The target is a cupin type-2 domain-containing protein from Bacteroidota.

Target sequence: MEQNFWLFGTELKILADEQDTEGRYDLIEGTLASRVETPVHLHSKYSEKIYVLEGEFTVFTPNSAVKASMGMSVFIPANTPHVVSAGENEINRALTIASPSGFAKLIREVGTPSMSGNRPVESIDTMDRFLKLSETIGDILLSPPGGRP

Starting minibinder: NEEEEDEEEFKKLLLRFILASYQLQTYEYSDSDDRGSEQYIEYKKYAKELKKELYKILKKLIKNAEEEQ

All structures here, and all verdicts on whether binding rises, falls or holds, are computed rather than measured.

Trial 1 makes L15I/I18V/Q25F in the binder's first helix. Leu15 touches the target's Leu131 and Leu141, Ile18 its Pro39 and Leu141, and Gln25 hydrogen-bonds to its Glu37 backbone. With these mutations, predicted binding is greatly diminished, and the starting design remains the template. No reliable pose emerges, so the cause is unclear.

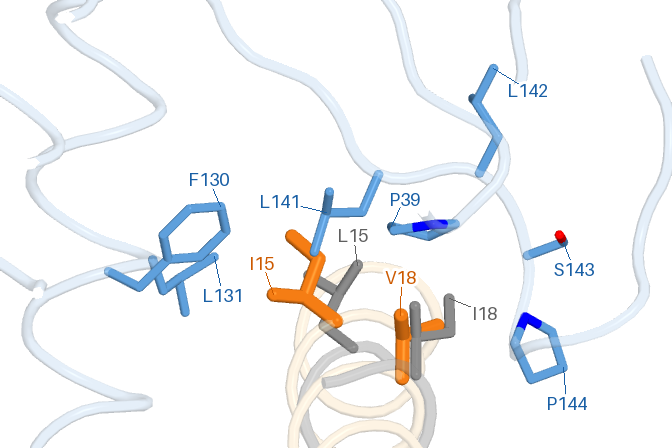
L15I and I18V near the target's Pro39, Leu131 and Leu141, with old side chains gray, new ones orange and target residues blue. Throughout, dashed lines are the polar contacts of just the one model drawn; only those that persist from model to model count as bonds in the text.

Trial 2 is R16M/S21R/Q39L. Arg16 forms a salt bridge with the target's Asp128, Ser21 grazes its Pro144, and Gln39, in the second helix, meets its Val121. The prediction flags a large affinity loss. Arg21 reaches Pro144 and Leu39 shifts to target Glu122. Met16 lies against target Met127 and Leu131 but cannot pair with Asp128, a plausible cost.

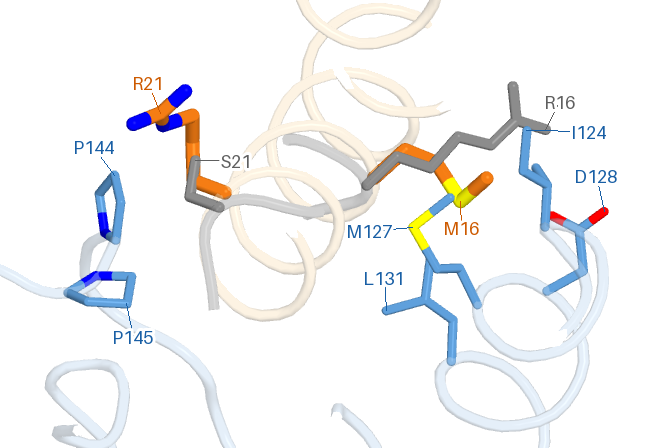
R16M and S21R with the target's Met127, Asp128 and Pro144.

Trial 3 is L15V/Q25W/Y27F. Besides the Leu15 and Gln25 contacts, this involves Tyr27's hydrogen bonds to the target backbone at Arg119 and Pro120. The set is predicted to be highly detrimental. Val15 no longer reaches Leu141, Trp25 bonds to the target's Arg35 backbone instead of Glu37, and Phe27 lacks the bonding hydroxyl. Any of these could contribute.

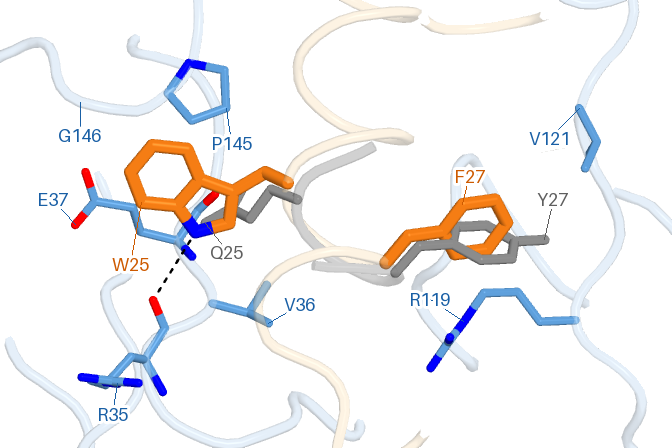
Q25W and Y27F with the target's Arg35, Glu37 and Arg119.

Trial 4 is L14Y/L19I/Y43W. Leu14 has no lasting contact, Leu19 sits in the target's hydrophobic patch of Phe8, Met127, Phe130, Leu131 and Leu141, and second-helix Tyr43 touches its Val121 and Met127. This combination improves modelled binding and becomes the template. Tyr14 reaches Pro144, and Ile19 keeps the patch except Leu131. Trp43 spans target Phe8, Ile124 and Met127 and hydrogen-bonds to the Glu122 backbone. The larger rings may cover more nonpolar surface, though no mutation is tested alone.

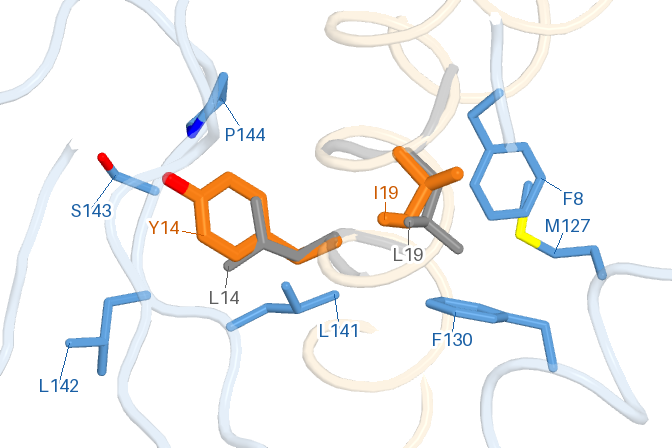
L14Y and L19I with the target's Phe8, Phe130 and Pro144.

Trial 5 is L15M/R16N/Q39N. Leu15 rests on the target's Leu131 and Leu141, Arg16 pairs with its Asp128, and Gln39 touches its Val121. Carrying these mutations, the binder is expected to attach far less firmly. There is no dependable pose, but a short, neutral asparagine could not preserve the salt bridge.

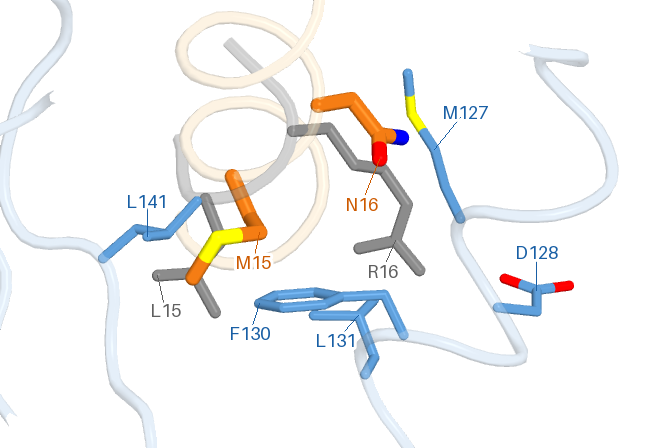
L15M and R16N with the target's Asp128, Leu131 and Leu141.

Trial 6 is I19S/S21G/Y27F. Ile19 occupies the hydrophobic patch, Ser21 skims the target's Pro144 and Pro145, and Tyr27 leans on its Arg119. The variant is predicted to associate much less readily than the template. Its placement is uncertain; serine probably leaves the patch underfilled, and glycine may loosen the helix.

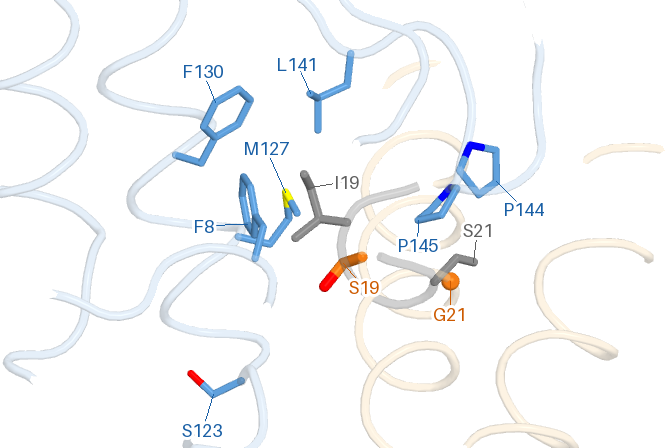
I19S and S21G with the target's Phe8, Phe130 and Pro144.

Trial 7 is I18A/I19P/E42N. Both isoleucines touch the target's Leu141, while second-helix Glu42 touches its Ile124. In the presence of these mutations, computed binding drops sharply, with no trustworthy pose. Alanine removes nonpolar bulk, and proline, lacking a backbone NH, likely distorts the helix.

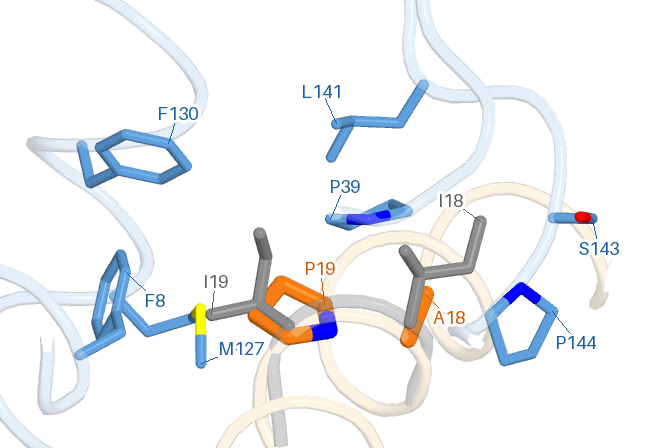
I18A and I19P, laid onto the template's pose, with the target's Phe8, Pro39 and Leu141.

Trial 8 is I19Y/S21Y/Q23Y. Ile19 fills the patch, Ser21 is peripheral, and Gln23 touches the target's Phe8 and hydrogen-bonds to its Gly9 backbone. The model flags an affinity loss. Tyr21 meets Pro144 and Pro145, and Tyr19 bonds to Glu122 but leaves Leu141. Tyr23 loses the Gly9 bond. The patch may suit a compact aliphatic residue better than a polar-tipped ring.

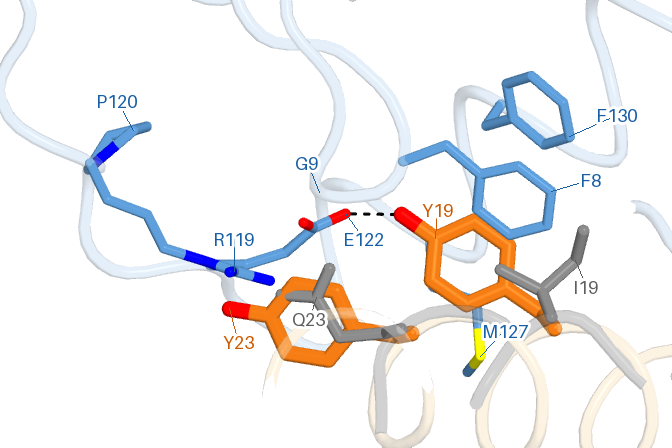
I19Y and Q23Y with the target's Phe8, Gly9 and Glu122.

Trial 9 is L15W/Y27E/Q39I. The old residues touch the target's Leu131 and Leu141, Arg119, and Val121, respectively. Applied to the template, the set is predicted to be strongly detrimental. Yet Trp15 extends to target Glu135 and Ile140, Glu27 pairs with Arg119, and Ile39 keeps Val121. Binder Thr26 loses its backbone bond to Arg119, but the contacts hardly explain so large a drop.

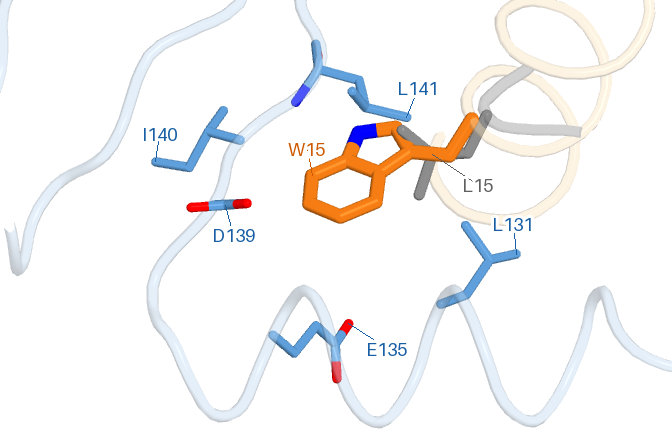
L15W with the target's Leu131, Glu135, Ile140 and Leu141.

Trial 10 is R16K/F17L/Y22F. Arg16 pairs with the target's Asp128, and Phe17 touches its Pro144. Tyr22 lies against its Phe8, Glu37, Thr38, Pro39 and Pro145 and hydrogen-bonds to its Thr10. These mutations leave predicted binding about the same and are not kept. Lys16 retains the salt bridge, Leu17 loses contact, and Phe22 preserves the packing without the bond. Charge at 16 and the ring at 22 seem to be what counts.

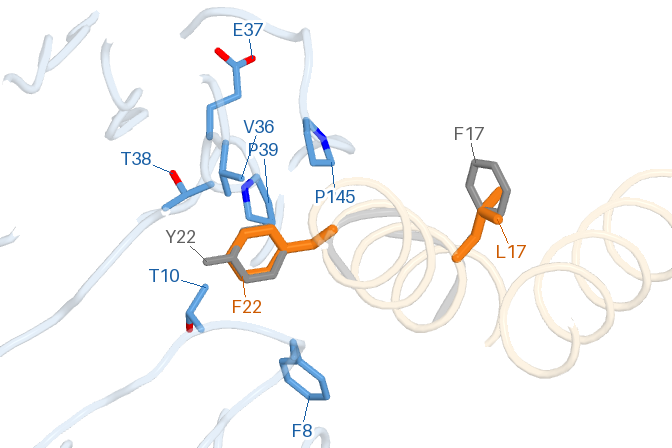
F17L and Y22F with the target's Thr10, Pro39 and Pro145.

Trial 11 is I18F/Y22W/Y29H. Ile18 and Tyr22 both touch the target's Pro39, and Tyr29 rests on its Arg35 and Val36. So mutated, the binder is expected to hold much less firmly. Phe18 loses Pro39, Trp22 loses Thr10, Glu37 and Thr38, and His29 bonds to the Arg35 backbone but leaves Val36. The bulkier residues at 18 and 22 may fit poorly side by side.

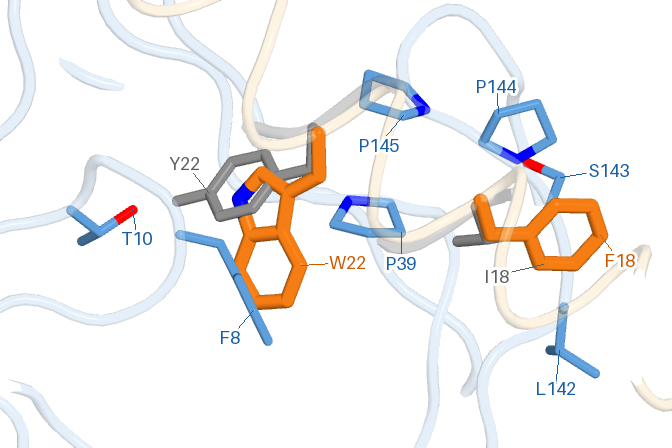
I18F and Y22W with the target's Phe8, Pro39 and Pro144.

Trial 12 is Q25H/W43Y/Y46V. Gln25 bonds to the target's Glu37 backbone, Trp43 spans its Phe8, Ile124 and Met127, and Tyr46 touches its Ile124. In the model, this variant associates less readily. His25 keeps the bond, but Tyr43 retains only Ile124 and Val46 scarcely reaches the target. Thinner packing by the second helix is the likely cause.

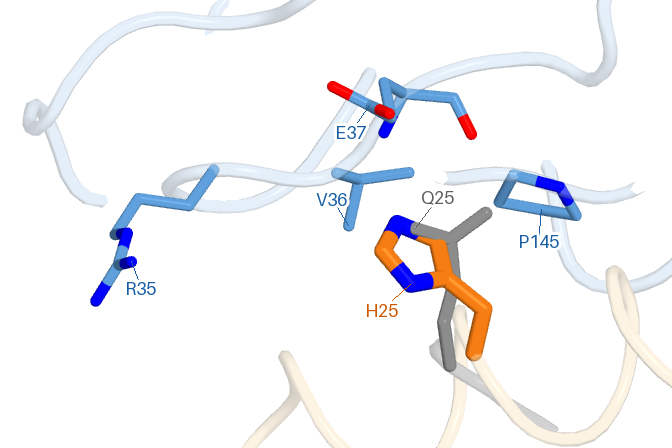
Q25H with the target's Val36, Glu37 and Pro145.

Trial 13 is Y22F/Q23I/T26N. Tyr22 bonds to the target's Thr10 and Gln23 to its Gly9 backbone, while Thr26 touches its Gly9 and Val36 and bonds to its Arg119. With these mutations, predicted binding appears essentially unaffected, and the template stays. Phe22 packs as before, Ile23 meets Phe8 and Glu122, and Asn26 bonds to the Phe8 backbone. The old hydrogen bonds seem dispensable or compensated.

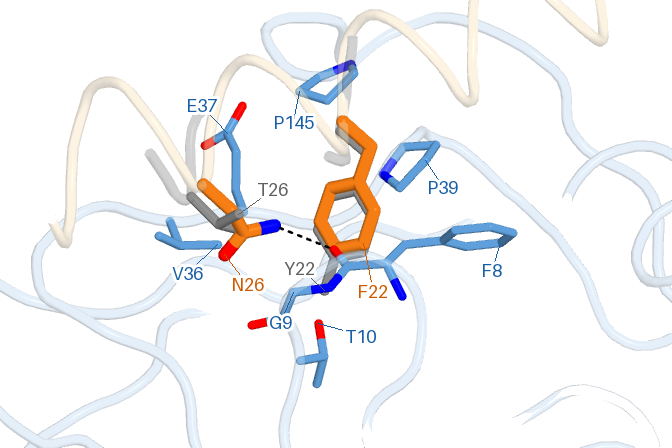
Y22F and T26N with the target's Phe8, Gly9 and Thr10.

Trial 14 is T26N/Y27E/Y29K, at the end of the first helix. Thr26 and Tyr27 contact the target's Arg119, and Tyr29 its Arg35 and Val36. The prediction flags an affinity gain, and this becomes the template. Asn26 again bonds to the Phe8 backbone, and Glu27 makes no stable contact. Lys29 keeps its predecessor's packing and adds a bond to the Arg35 backbone. These backbone bonds may anchor the helix end, but each also appeared in a trial without a gain, so the credit stays with the combination.

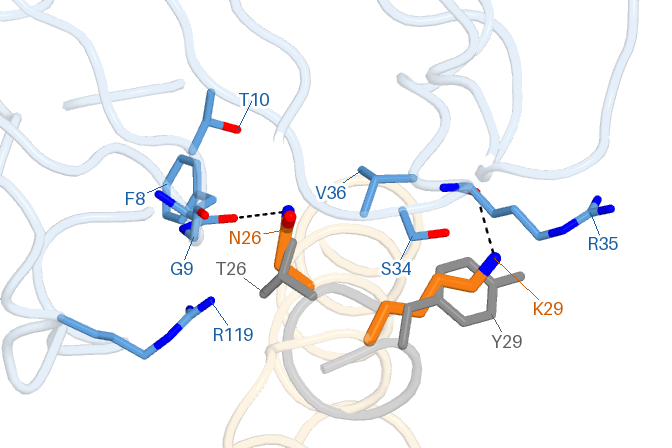
T26N and Y29K with the target's Phe8, Arg35 and Val36.

Trial 15 is E27M/Q39E/K56V. Glu27 and second-helix Lys56 have no persistent target contact, while Gln39 touches the target's Val121 and now bonds to its Glu122 backbone. The set is predicted to harm binding severely. Met27 and Val56 stay off the target, and Glu39 keeps Val121 but loses the bond. A negative charge near Glu122 may be unwelcome, though effects on the binder's fold are also possible.

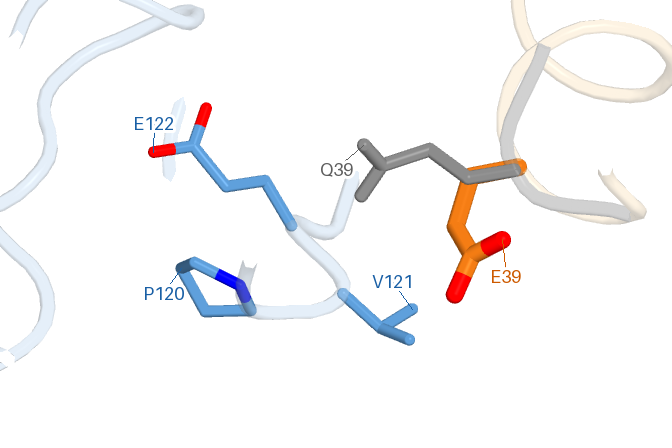
Q39E with the target's Pro120, Val121 and Glu122.

Trial 16 is L15F/D31S/E42F. Leu15 touches the target's Leu131 and Leu141, the binder's loop residue Asp31 lies near the like-charged target Glu90, and Glu42 touches target Ile124. Together these mutations worsen modelled binding. Ser31 removes the repulsion, Phe42 keeps Ile124, and Phe15 adds Phe130. However, binder Trp43 loses Phe8 and its Glu122 bond, suggesting that the added bulk unsettles the fit.

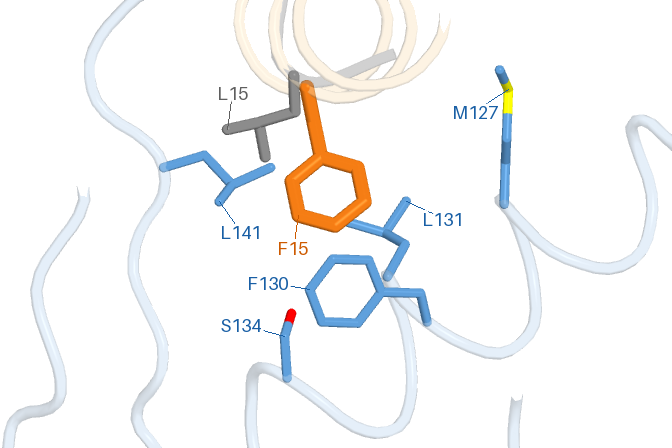
L15F with the target's Phe130, Leu131 and Leu141.

The best design is the template from trial 14, carrying L14Y/L19I/T26N/Y27E/Y29K/Y43W. It is predicted to bind better than the start, with a confidently modelled interface.

Final sequence: NEEEEDEEEFKKLYLRFIIASYQLQNEEKSDSDDRGSEQYIEWKKYAKELKKELYKILKKLIKNAEEEQ

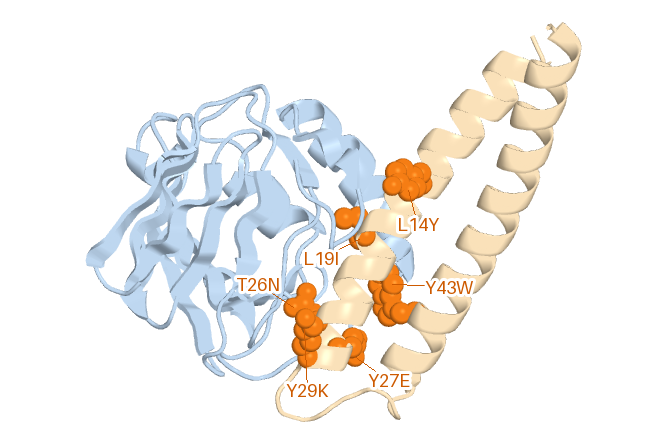
The final complex, with the target pale blue, the binder pale orange and mutated side chains as orange spheres.

For this target, the predictions favor an aliphatic core of binder Leu15, Ile18 and Ile19 against the target's Phe8, Pro39, Met127, Phe130, Leu131 and Leu141. They favor arginine or lysine at binder position 16 opposite target Asp128, and tyrosine or phenylalanine at 22 against target Pro39 and Pro145. Large aromatics suit binder position 43, over target Ile124 and Met127, and probably 14 and 46. At the edges, binder Gln25, Asn26, Lys29 and Gln39 supply hydrogen bonds to the target's backbone.

Because mutations came in groups, the cautions are inferences too. The predictions discourage replacing binder Leu15 or Gln39, neutralizing position 16, markedly shrinking or enlarging 18 and 19, placing tryptophan at 22, and putting proline or glycine within the first helix.